Interviewer: The target is a bacterial phage DNA packaging protein, and the site mixes oily side chains with charged ones across helices and loops. How does a nanobody cover the former without paying too much to strip water from the latter?

Target sequence: MITLNEAKNYLRVDHEEDDKLILQLLDTAKSLVKDVGRMDEEKFTCFEDVTRTAVLFALGYLYENRSKPDYHGLTMSLRSILFAQREGVV

Starting nanobody: EVQLVESGGGVVQPGGSLRLSCAASGFTFSDYYMYWYRQAAGIERELIASISFFGNTEYVDSVKGRFTISRDNSENTMYLQMNSLRAEDTGLYYCAALDGRNYSIYPPPPDYWGQGTLVTVSS

Designer: We can compare variants, each built on the best design so far and judged against it. All structures and outcomes are computed, so statements about binding describe modelled interfaces with no experimental support. Numbering runs sequentially along each chain, not by an antibody scheme.

Interviewer: The first step is Ile105→Leu + Tyr106→Ser, in the binder's CDR3 loop.

Designer: Predicted affinity falls. Neither this variant nor the start can be placed reliably on the target, so contacts cannot explain why.

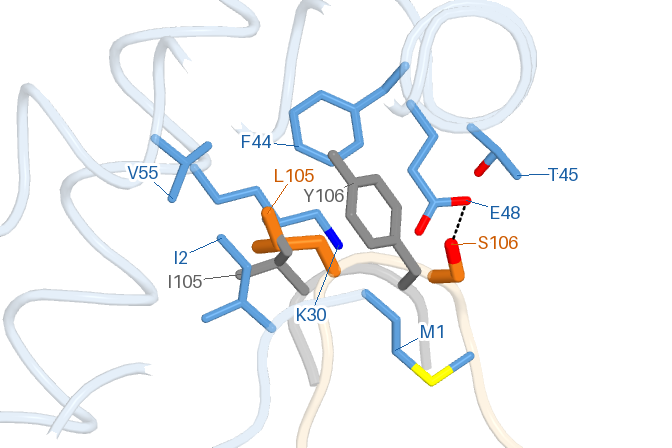
Ile105→Leu + Tyr106→Ser near target Met1, Ile2 and Phe44, with old side chains gray, new ones orange and target residues blue. Throughout, dashed lines are the polar contacts of just the one model drawn; the text counts only contacts that most of the models share.

Interviewer: What about Phe54→Leu, in CDR2?

Designer: It ranks worse. Leucine stays hydrophobic but gives up the broad ring, which may matter, though the binding geometry remains uncertain.

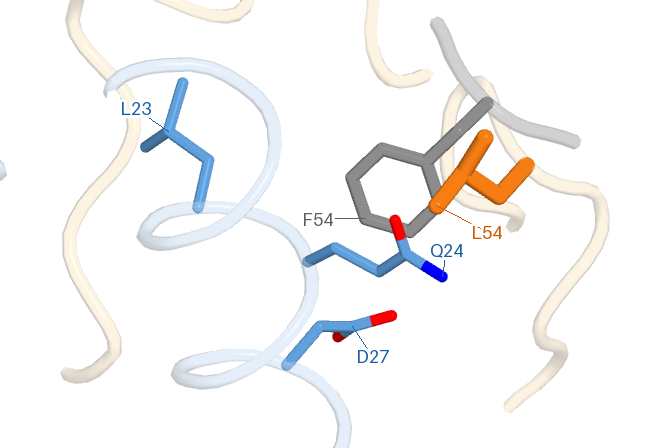
Phe54→Leu beside target Leu23, Gln24 and Asp27.

Interviewer: And Tyr106→Ser alone?

Designer: That is predicted to be damaging. Serine keeps a hydroxyl on a much shorter side chain, but there is no dependable model of what it touches.

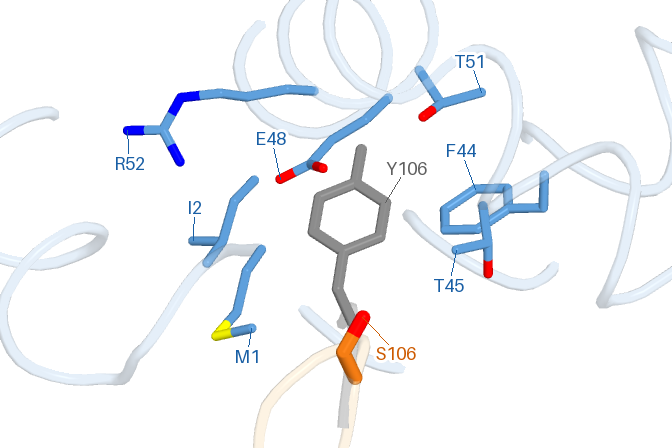
Tyr106→Ser near target Met1, Phe44 and Thr45.

Interviewer: Tyr106→Lys?

Designer: Predicted affinity decreases. A flexible, charged chain replaces the ring, again without a trustworthy complex to interpret. The start remains the best design so far.

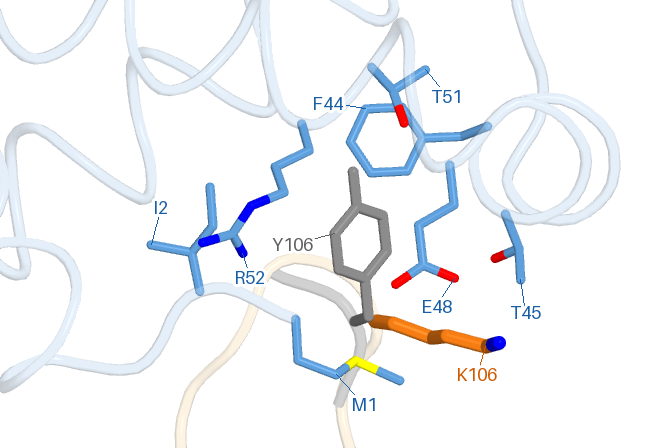
Tyr106→Lys near target Phe44, Glu48 and Arg52.

Interviewer: What does Glu58→Tyr + Pro107→Asn do?

Designer: Predicted affinity rises, and both substitutions carry forward. The binder now has a credible placement, with Asn107 in CDR3 touching and hydrogen-bonding to target Glu41. Tyr58 in CDR2 makes no consistent contact, though removing a negative charge could help. Neither substitution can be credited alone.

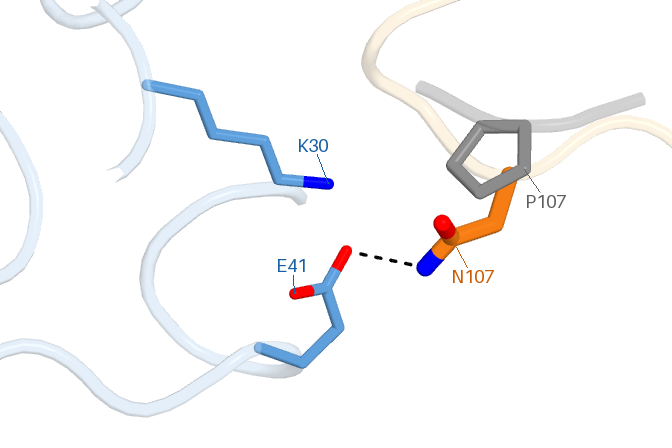
Pro107→Asn with target Lys30 and Glu41.

Interviewer: Phe53→Tyr, in CDR2?

Designer: Predicted affinity falls sharply. Phe53 rests against target Lys20 and Leu23, and with tyrosine the placement becomes unreliable. The added hydroxyl may be hard to accommodate against those hydrocarbon surfaces.

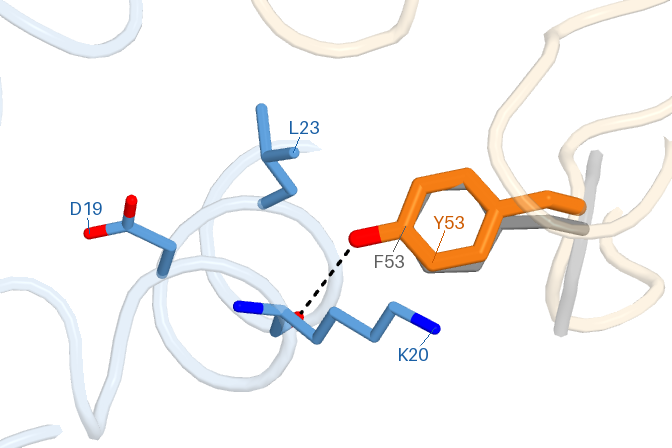
Phe53→Tyr beside target Asp19, Lys20 and Leu23.

Interviewer: How about Phe53→Ser + Phe54→Ser?

Designer: It ranks far worse. Besides Phe53, it removes the Phe54 ring from target Leu23, Gln24 and Asp27, and no convincing complex remains. Small polar residues probably cannot cover this helix.

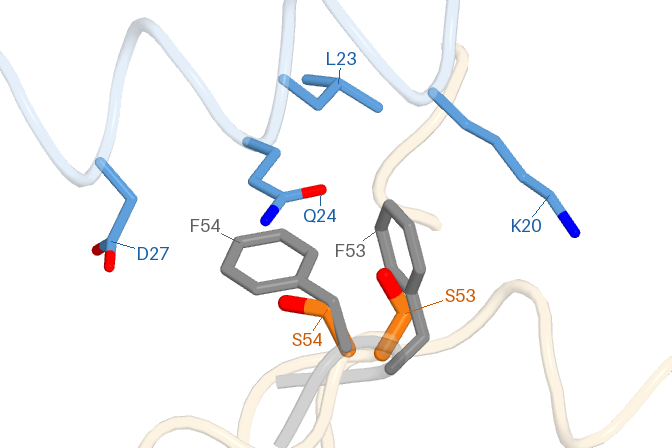
Phe53→Ser + Phe54→Ser laid onto the earlier design's pose, near target Lys20, Leu23, Gln24 and Asp27.

Interviewer: Gly100→Tyr, in CDR3?

Designer: Predicted affinity increases greatly, and Tyr100 is kept. Glycine only grazes target Leu23, whereas tyrosine lies against Leu4, Lys20 and Leu23, apparently filling empty space. Binder Tyr103 also gains a backbone hydrogen bond with target Leu4, and Tyr58 replaces Asn107 against target Glu41. One possible cost is that binder Asp61 approaches the similarly charged target Asp40.

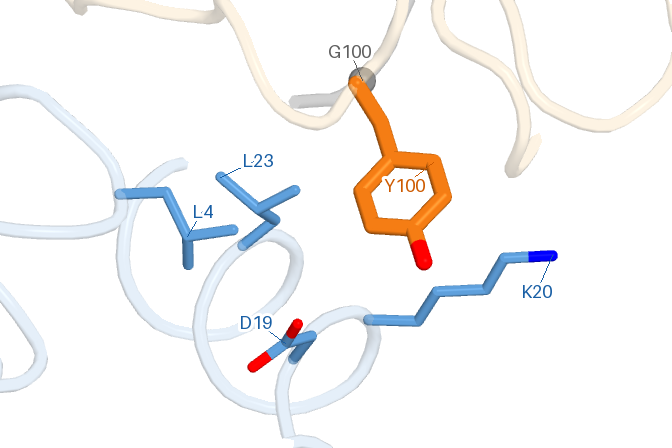
Gly100→Tyr among target Leu4, Asp19, Lys20 and Leu23.

Interviewer: What happens with Phe53→Ser by itself?

Designer: It is expected to reduce affinity greatly. Serine loses the ring's hold on target Lys20 and Leu23, and binder Phe54 and Asn56 both let go of target Asp27. New hydrogen bonds from binder Tyr103 and Asn107 evidently do not compensate.

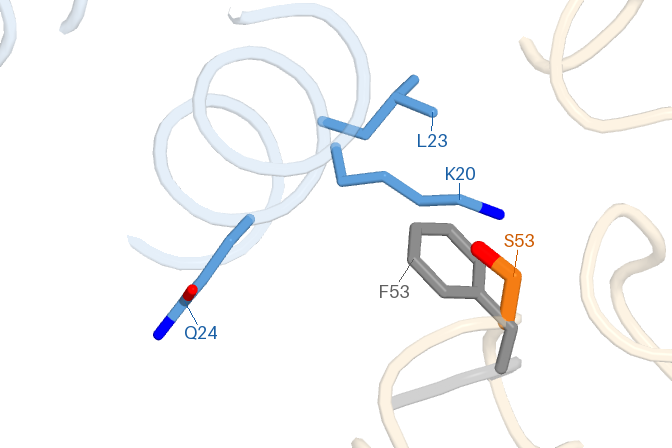
Phe53→Ser with target Lys20, Leu23 and Gln24.

Interviewer: And Phe53→Trp?

Designer: That ranks far worse too. Tryptophan still meets target Lys20 and Leu23 and adds Gln24, but binder Phe54 loses target Leu23. The larger ring may crowd its neighbour.

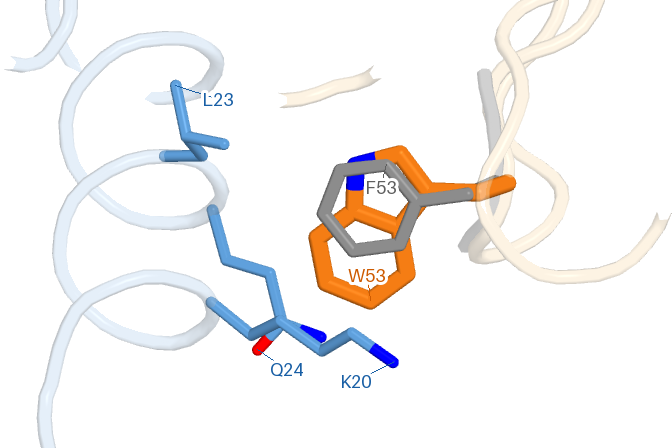
Phe53→Trp beside target Lys20, Leu23 and Gln24.

Interviewer: The next step is Phe54→Arg + Tyr103→Thr.

Designer: It is predicted to be severely damaging, and the binder loses its defined placement. The Phe54 ring leaves target Leu23, Gln24 and Asp27, while the CDR3 ring of Tyr103 leaves target Leu23 and Leu26. Uncovering those leucines is a plausible cause, but the substitutions' shares are unknown.

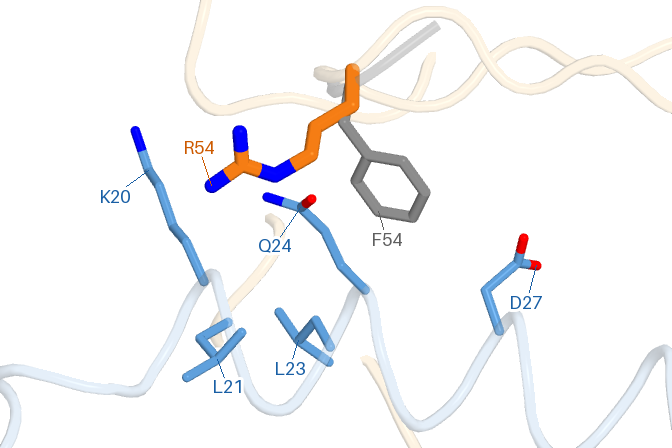
Phe54→Arg laid onto the earlier design's pose, near target Lys20, Leu23, Gln24 and Asp27.

Interviewer: Tyr100→Arg?

Designer: Predicted affinity decreases. Arginine still reaches target Lys20 and Leu23, but loses Leu4 and puts positive charge near that lysine, probably unfavorably. The backbone bond between binder Tyr103 and target Leu4 also disappears.

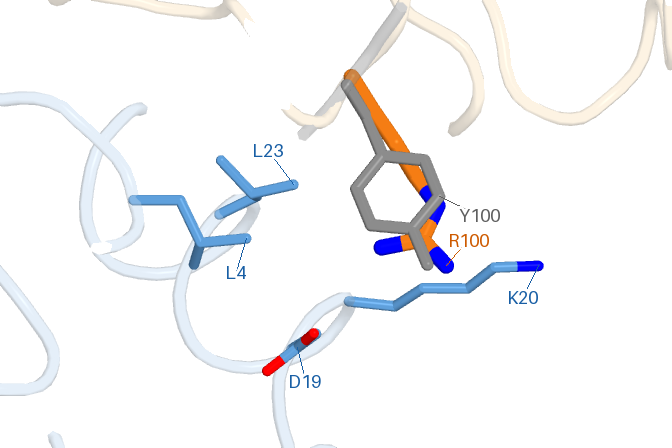
Tyr100→Arg among target Leu4, Lys20 and Leu23.

Interviewer: And Tyr100→Val?

Designer: Predicted affinity falls steeply. Valine retains only target Leu23, which binder Phe54 no longer touches. Since the long arginine costs less, reach seems to matter here beyond hydrophobicity alone.

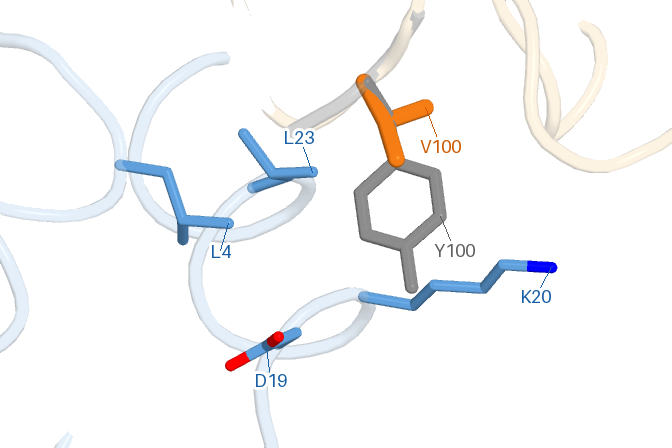
Tyr100→Val with target Leu4, Lys20 and Leu23.

Interviewer: What about Phe54→Gly?

Designer: It ranks far worse. Glycine keeps none of the ring's contacts with target Leu23, Gln24 and Asp27, and may loosen the loop. This isolates position 54 as important in its own right.

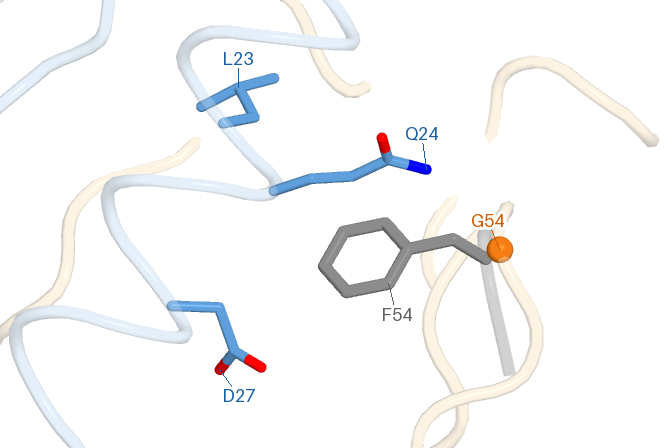
Phe54→Gly beside target Leu23, Gln24 and Asp27.

Interviewer: Tyr106→Pro?

Designer: That is expected to enhance affinity, and it carries forward. Proline gives up tyrosine's contact with target Glu48 and its hydrogen bonds to Thr51 and the Arg52 backbone. It keeps target Met1, Phe44 and Thr45 and adds Phe47, which binder Ile105 now reaches too. A compact, rigid ring may suit this largely nonpolar patch. Serine and lysine, which rank worse in the starting design, offer no comparable ring.

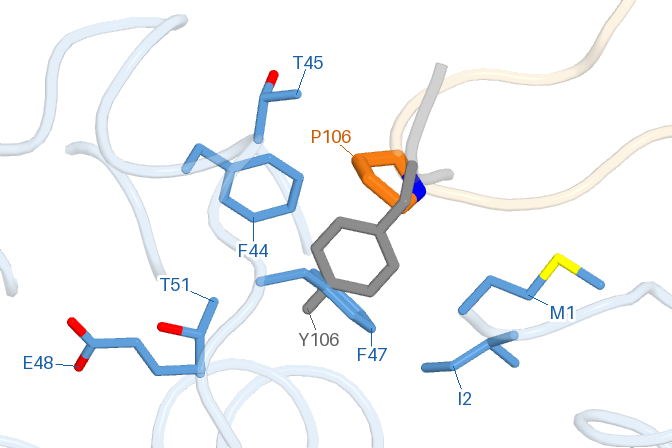
Tyr106→Pro among target Met1, Phe44, Thr45 and Phe47.

Interviewer: How does Phe54→Asn + Arg101→Leu fare?

Designer: Predicted affinity decreases greatly. Asn54 keeps target Gln24 but loses Leu23 and Asp27. In CDR3, Arg101 only brushes target Leu4, and leucine only brushes Leu4 and Asp19. The missing ring is a likely contributor, given the glycine result, though this step cannot separate the effects.

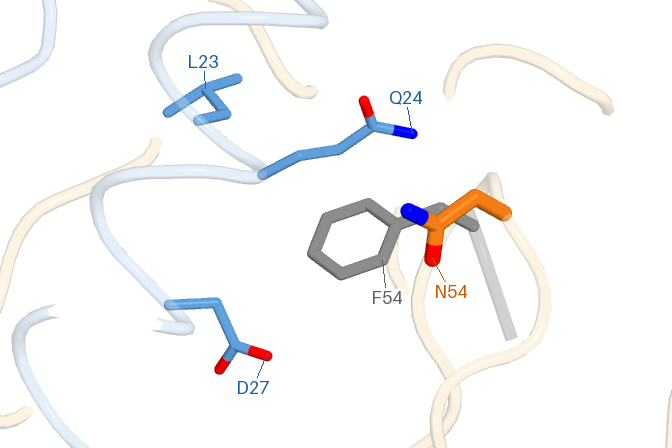
Phe54→Asn with target Leu23, Gln24 and Asp27.

Interviewer: Ile105→Tyr?

Designer: It is predicted to be highly damaging. The backbone hydrogen bond with target Ile2 survives, as does packing against Ile2, Lys30 and Phe44, but Leu26 and Phe47 are lost. Binder Pro106 also comes away from target Met1, Phe44 and Thr45, suggesting that tyrosine is too bulky for the loop to settle.

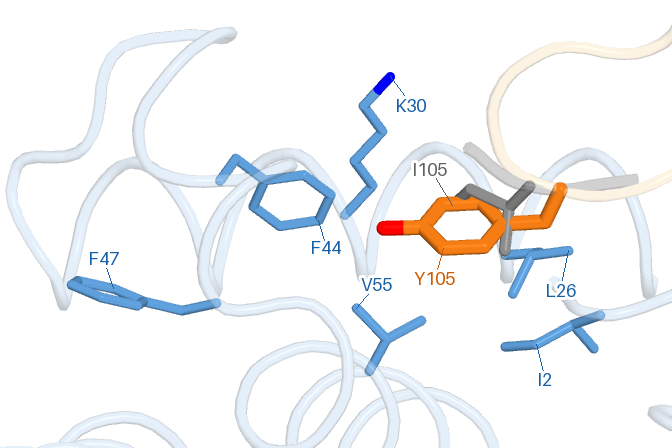
Ile105→Tyr among target Ile2, Leu26, Lys30, Phe44 and Phe47.

Interviewer: Phe53→Asp?

Designer: Predicted affinity falls sharply, and the complex becomes uncertain. Aspartate could in principle pair with target Lys20, but that seems no substitute for a ring lying against the lysine and Leu23.

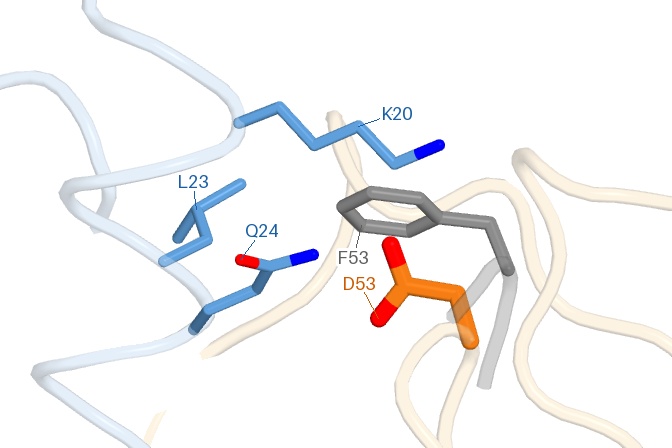
Phe53→Asp near target Lys20, Leu23 and Gln24.

Interviewer: And Tyr58→Ile + Ile105→Phe?

Designer: It ranks far worse. Ile58 loses target Glu41 and merely skims Lys30. Phe105 repeats tyrosine's pattern, losing target Leu26 and Phe47 while binder Pro106 sheds the same contacts. That hints at ring bulk as a problem, although position 58 may contribute.

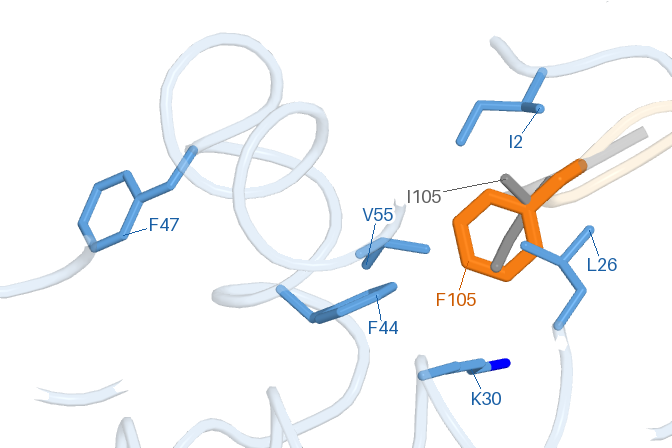
Ile105→Phe among target Ile2, Leu26, Phe44 and Phe47.

Interviewer: Which design is best overall?

Designer: The one carrying Glu58→Tyr + Gly100→Tyr + Tyr106→Pro + Pro107→Asn. It ranks far better than the start, and its interface is predicted with confidence.

Its sequence: EVQLVESGGGVVQPGGSLRLSCAASGFTFSDYYMYWYRQAAGIERELIASISFFGNTYYVDSVKGRFTISRDNSENTMYLQMNSLRAEDTGLYYCAALDYRNYSIPNPPPDYWGQGTLVTVSS

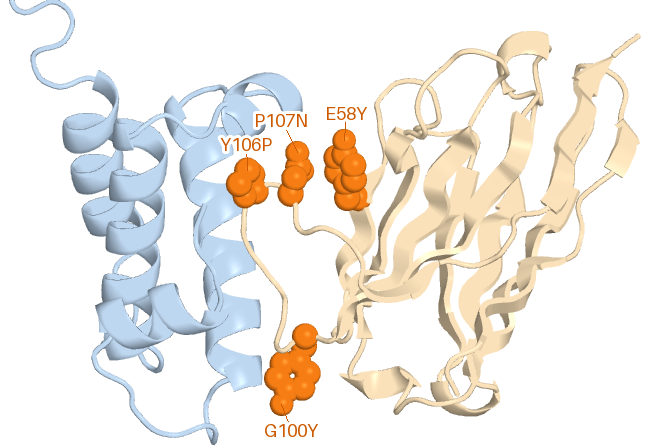
The whole final complex, with the target pale blue, the binder pale orange and side chains that differ from the start as orange spheres.

Interviewer: So what does this target want from a binder?

Designer: The predictions favor aromatic rings gathered around target Leu23: phenylalanine at binder positions 53 and 54, and tyrosine at 100 and 103, although 103 is never varied alone. Near target Phe44 and Phe47, they favor compact nonpolar residues, isoleucine at 105 and proline at 106.

Polar contacts frame that packing in the model. Binder Tyr103 and Ile105 bond backbone to backbone with target Leu4 and Ile2, Asp31 in CDR1 forms a salt bridge with target Lys20, and binder Asn56 hydrogen-bonds to target Asp27. Binder Tyr58 and Asn107 are supported as a pair, with the tyrosine resting on target Glu41.

The predictions argue against shrinking or charging the side chains at 53, 54 and 100, adding a hydroxyl or a larger ring at 53, and putting an aromatic ring at 105. They favor side chains that fill the available space while leaving their neighbours seated.